Side-chain replacements in a minibinder against a YCII-related domain-containing protein

The target is a YCII-related domain-containing protein, with the sequence: MKYVLYYQSAPDVLEKAPIHGPAHRAYWREFLKNGSLLMIGPFANPEEGAMGIFTTREAAEAFAKEDPFVLNGVVTNWLVREWCECVIPE

The starting design is a 94-residue minibinder: GSSADAEAYAEELREIFREALEEVRELEDEDDLGEVVERFAERVREALGDLPRKAILRIIYYFYVFAMSDSEDLDELGERRLEKQLEALRRALR

All structures and outcomes are computed rather than measured, so every statement about binding is a prediction that rests on the score of a modelled interface.

The first mutant carries Y64I in binder helix 3, where the tyrosine lies against target A17, P18 and G21. The modelled interaction gets much weaker, and the starting sequence remains the working design. The mutant cannot be placed on the target with confidence, so its contacts are unknown. A β-branched side chain may be a poor substitute for a flat ring here.

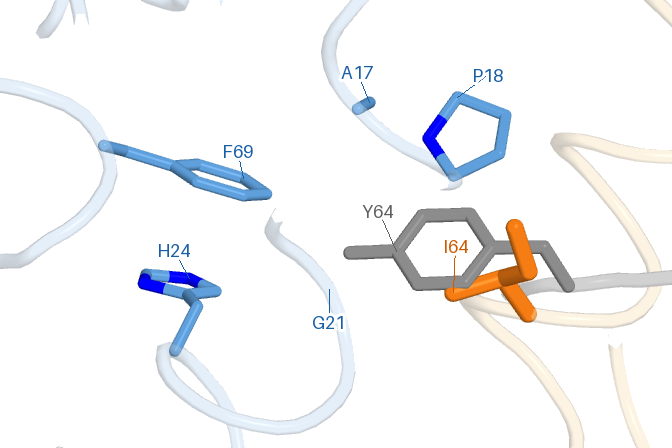
Y64I near target A17, P18 and G21, with the old side chain in gray, the new one in orange and target residues in blue. Each close-up shows one of several predicted models, with close polar atoms joined by dashes; some don't hold up in repeat predictions, and the text doesn't count them.

Y64H replaces the same tyrosine, again at its contact with target A17, P18 and G21. The modelled interface improves, and this mutant becomes the working design. Histidine keeps the contacts with A17 and P18, while binder M68 now meets G21. A smaller ring plausibly preserves flat packing while letting the neighbouring methionine settle against the target helix.

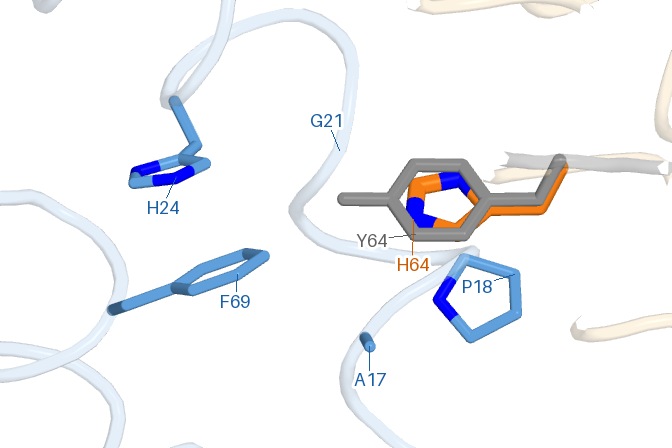
Y64H beside target A17, P18 and G21.

Y61F removes the hydroxyl from a helix 3 tyrosine that rests on target L14, A17 and P46. The score is essentially unchanged, and Y61 stays. Phenylalanine touches the same residues as well as target P42, suggesting that the ring matters more than the hydroxyl on this nonpolar patch.

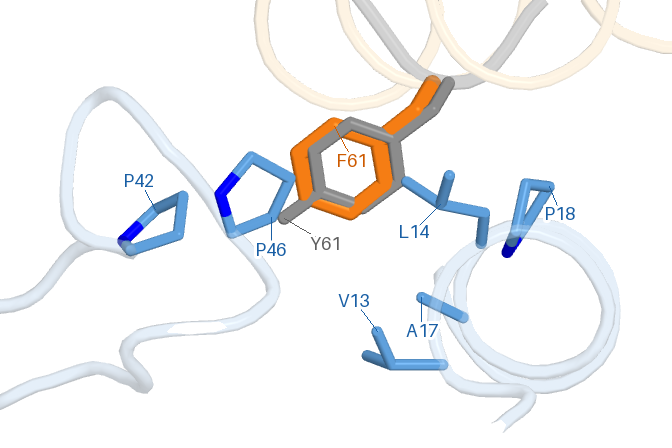
Y61F among target L14, A17, P42 and P46.

H64A cuts the histidine that contacts target A17 and P18 down to a methyl group. By the score, this mutant is far inferior to the working design. Alanine reaches only P18, and although binder Y61 now touches that proline too, this apparently cannot make up for the missing ring.

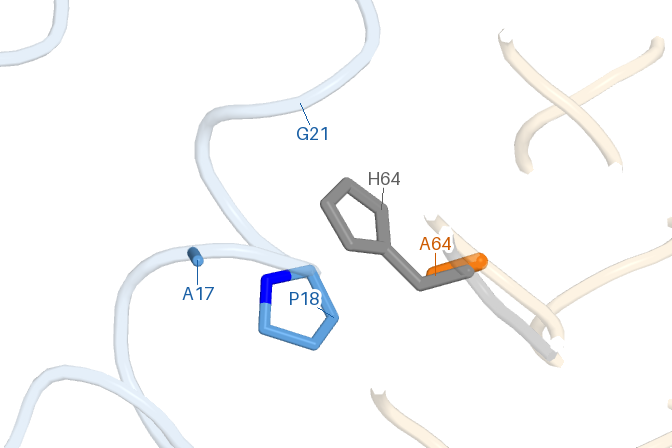
H64A facing target A17, P18 and G21.

L57H+Y62G alters two helix 3 residues: a leucine lying against target L14 and E15, and a tyrosine hydrogen-bonded to the backbone of target A44. The modelled interaction weakens. H57 keeps both neighbours, whereas G62 has no stable target contact. The lost hydrogen bond, glycine's low helix propensity and a more polar group beside L14 could each contribute.

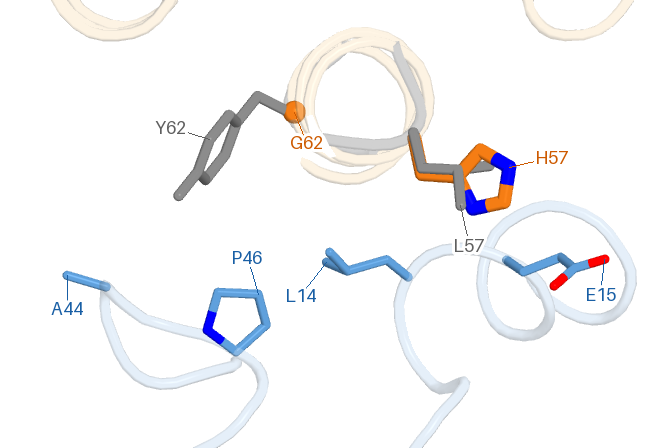
L57H+Y62G with target L14, E15, A44 and P46.

In G34I+L57V, the replacements fall on a helix 2 glycine that only grazes target P22 and on the leucine that meets target L14 and E15. The modelled interface deteriorates sharply. I34 now rests on P22 and V57 retains the leucine's partners, so the contacts do not explain the loss. Crowding at position 34 or a shorter, β-branched side chain at 57 may be responsible.

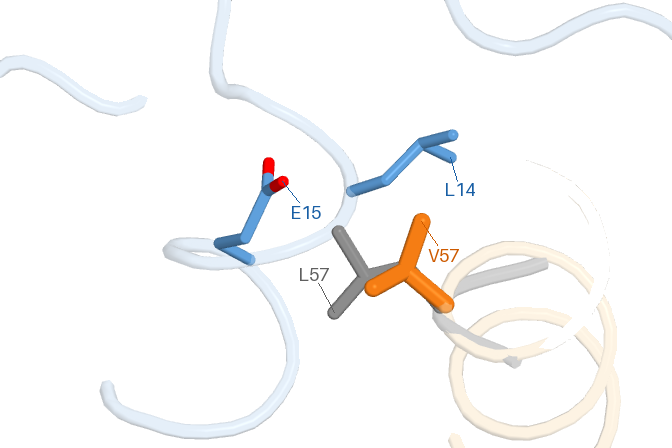
L57V next to target L14 and E15.

E30D+S69P shortens a helix 2 glutamate that forms salt bridges with target R25 and R29, and replaces a loop serine in marginal contact with R25. The pair is inferior by the score. D30 keeps both bridges, and P69 brushes target R25 and W28. Elsewhere, binder L33 shifts from R25 to target P22, which binder M68 leaves; binder I60 meets target P18; and binder H64 hydrogen-bonds to the backbone of target A17. The binder seems to sit differently, though neither replacement can be singled out as the cause.

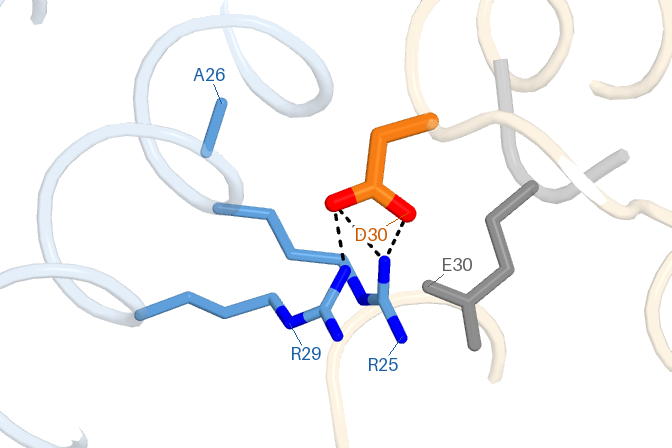
E30D near target R25, A26 and R29.

H64N puts an amide in place of the ring lying on target A17 and P18. A weaker modelled interaction results. Asparagine, like alanine, touches only P18, but its penalty is smaller. Taken together, the variants suggest that this site prefers a compact aromatic ring, which a planar amide only partly imitates.

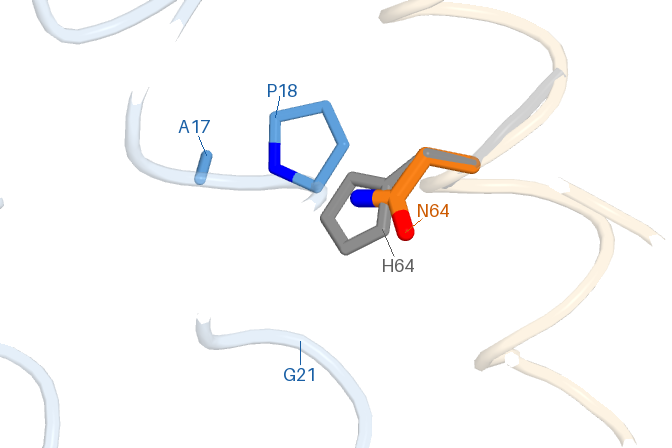
H64N alongside target A17, P18 and G21.

L33E introduces an acid in helix 2, where leucine leans on target R25. The modelled interface is about as good as before, and the replacement is not kept. E33 forms a salt bridge with R25, but binder E30 loses its bridges to target R25 and R29. One charge pairing appears simply to displace the others.

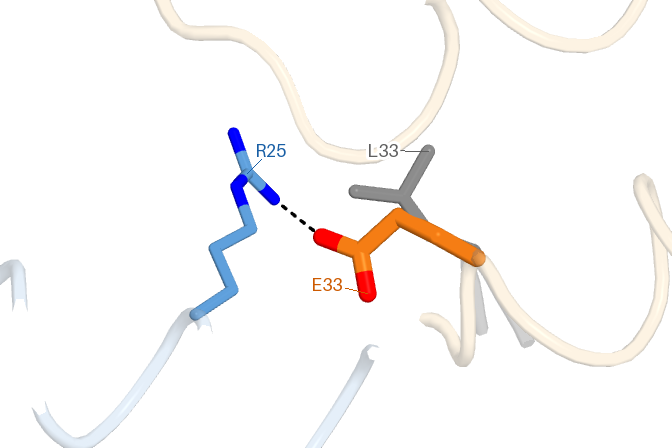
L33E beside target R25.

With E30F, an aromatic ring replaces the glutamate paired with target R25 and R29. The modelled interaction gets weaker. F30 lies against R25, but the salt bridges are gone and binder L33 no longer touches that arginine. The bulky ring may disturb local packing while offering the charged groups no hydrogen-bond partner.

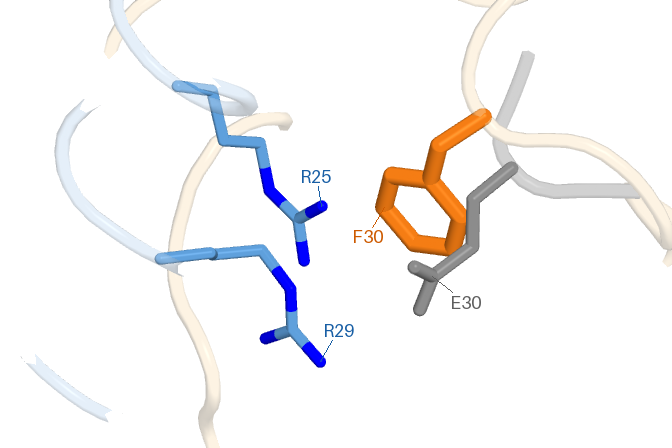
E30F with target R25 and R29.

E30L+Y62L places leucine at two sites of polar contact, the salt bridges to target R25 and R29 and the hydrogen bond to the backbone of target A44. The modelled interface deteriorates. L30 only skims R25, L62 finds no lasting partner, and binder L33 loses R25, although binder H64 gains a hydrogen bond to the backbone of target A17. The losses probably outweigh that gain, but their separate costs are unresolved.

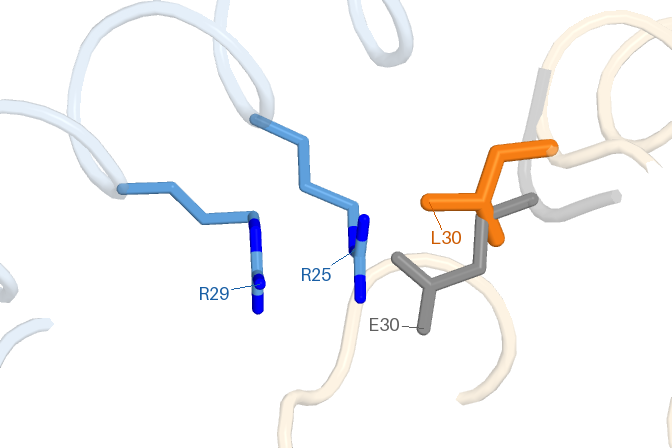
E30L facing target R25 and R29.

D70F changes a binder loop aspartate that touches target W28 and forms a salt bridge with target R29. This mutant scores as inferior to the working design. Although phenylalanine could in principle stack with tryptophan or arginine, it makes no persistent target contact. An acid seems better suited to this basic part of the site.

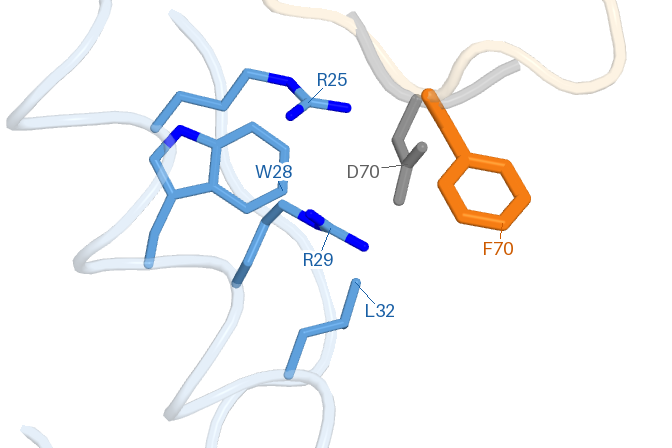
D70F near target R25, W28, R29 and L32.

M68Q replaces the helix 3 methionine that covers target G21, P22 and R25 and hydrogen-bonds to R25 through its own backbone. The modelled interaction becomes weaker. Glutamine keeps the backbone bond and the contacts with G21 and R25, and adds a hydrogen bond to target W28, but it loses P22. Nonpolar packing is probably worth more here than the added polar bond.

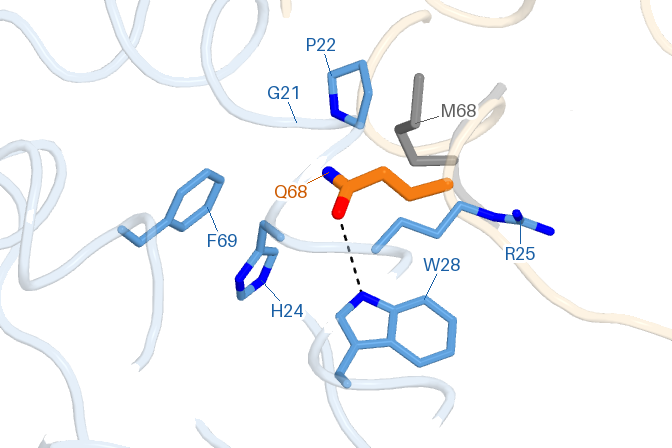
M68Q among target G21, P22, R25 and W28.

Y62L+M68F exchanges the tyrosine bonded to the backbone of target A44 and the methionine spanning target G21, P22 and R25. The modelled interface deteriorates greatly. F68 preserves the methionine's contacts, while L62 scarcely reaches A44. Binder K54 loses target L14, and new hydrogen bonds join binder R58 to target N45 and binder H64 to the backbone of target A17. Losing the A44 bond and fitting a rigid ring at 68 may both be costly, but the contacts alone do not account for so large a drop.

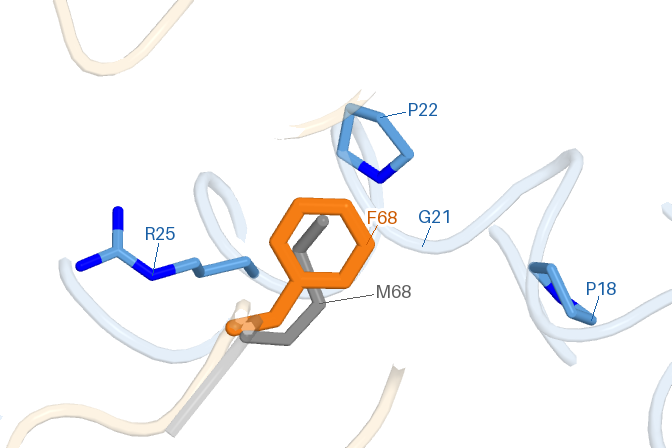
M68F against target P18, G21, P22 and R25.

Q85N shortens a helix 4 glutamine that has no regular contact with the target. The score hardly moves, and Q85 is retained. Asparagine makes no such contact either, as is consistent with a position outside the interface.

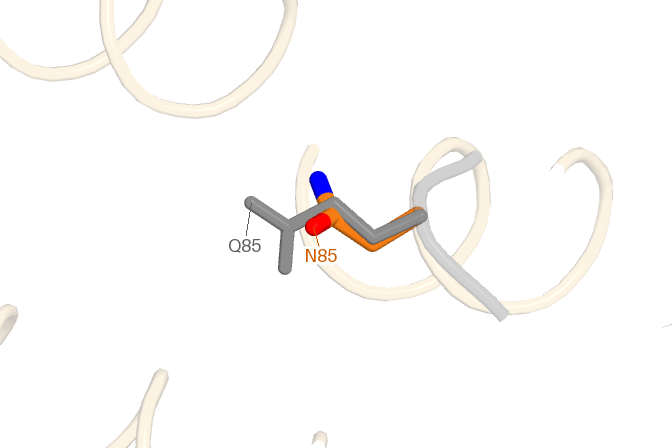
Q85N, with no target residue close enough to be drawn.

E30P substitutes proline for the glutamate that bridges to target R25 and R29. The modelled interaction is about equally strong, and the working design keeps E30. Proline makes only glancing contact with R25, so the salt bridges appear dispensable, or their loss is offset by proline's suitability near the start of a helix. Lost charge alone is therefore unlikely to explain the E30F result.

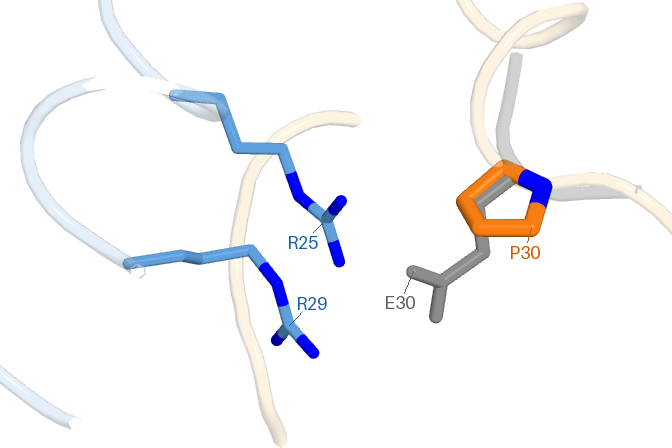
E30P next to target R25 and R29.

L33R+D70E replaces the leucine resting on target R25 and lengthens the loop acid that contacts target W28 and R29. The mutant is superior by the score, and both replacements join Y64H in the working design. E70 still touches W28 and now forms salt bridges with both R25 and R29. R33 lies along R25 despite their like charges. The longer acid's reach may outweigh that repulsion, although neither replacement is tested alone.

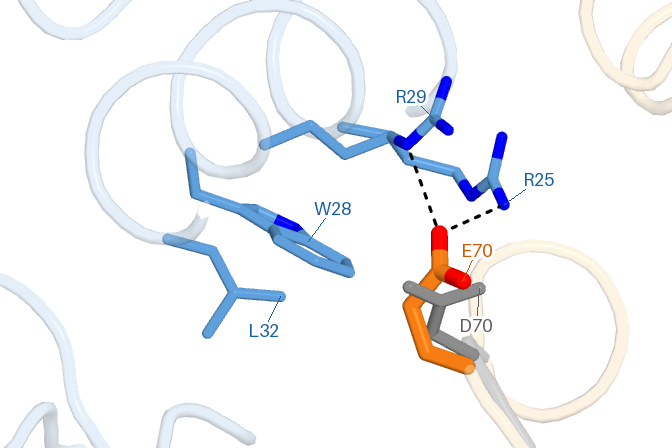
D70E with target R25, W28, R29 and L32.

On this background, E30S puts a small hydroxyl side chain in place of the glutamate paired with target R25 and R29. The modelled interaction gets stronger, and the replacement is kept. Serine fits against target P22 and R25 and hydrogen-bonds to R25. With binder E70 already engaging both arginines, a compact polar residue may serve better than a second acid.

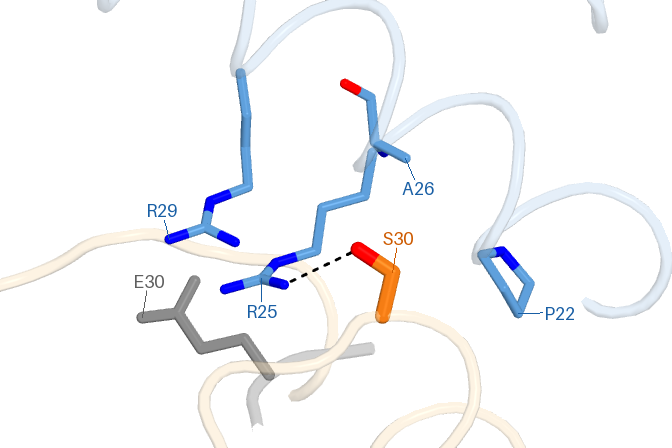
E30S near target P22, R25, A26 and R29, with the old binder laid onto the new pose.

The best design overall is Y64H+L33R+D70E+E30S. It is far superior to the starting design by the score, and its interface is predicted with confidence. In it, the backbone of binder loop residue E28 also hydrogen-bonds to target R25 and R29.

Its sequence is: GSSADAEAYAEELREIFREALEEVRELEDSDDRGEVVERFAERVREALGDLPRKAILRIIYYFHVFAMSESEDLDELGERRLEKQLEALRRALR

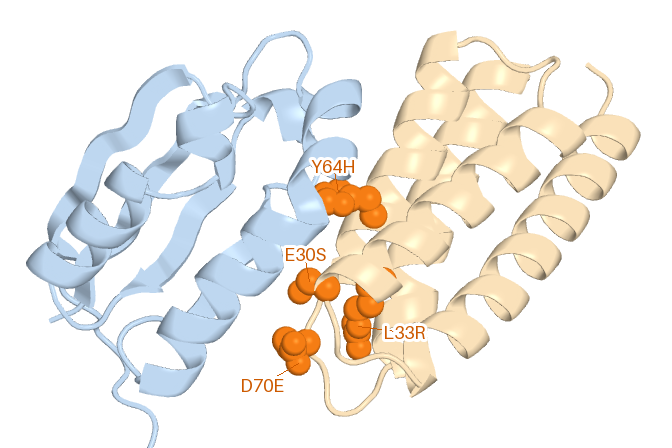
The whole final complex, with the target in pale blue, the binder in pale orange and the side chains that differ from the start as orange spheres.

The predictions favour a binder whose helix 3 covers the largely nonpolar target surface from L14 to P22, together with P42 and P46. Binder position 64 does best with histidine, ahead of tyrosine and asparagine and far ahead of alanine and isoleucine. Position 61 accepts either tyrosine or phenylalanine, and position 68 favours the flexible, nonpolar methionine. L57 and Y62 are worth retaining, since every mutant that changes them is inferior, although each also carries a second replacement. Binder V65 on target P42, and the salt bridges from binder R53 and R58 to target E15 and E47, are present in both the starting and final models but remain untested.

Around target R25, W28 and R29, the predictions favour an acid at binder position 70, with the best result coming from E70 together with R33 and a small, polar S30. They argue against bulky nonpolar residues at 30 or 70 and against giving up the ring at 64. They also caution against adding a polar contact at the expense of existing ones, since neither the new salt bridge from E33 nor the new hydrogen bond from Q68 strengthens the modelled interaction.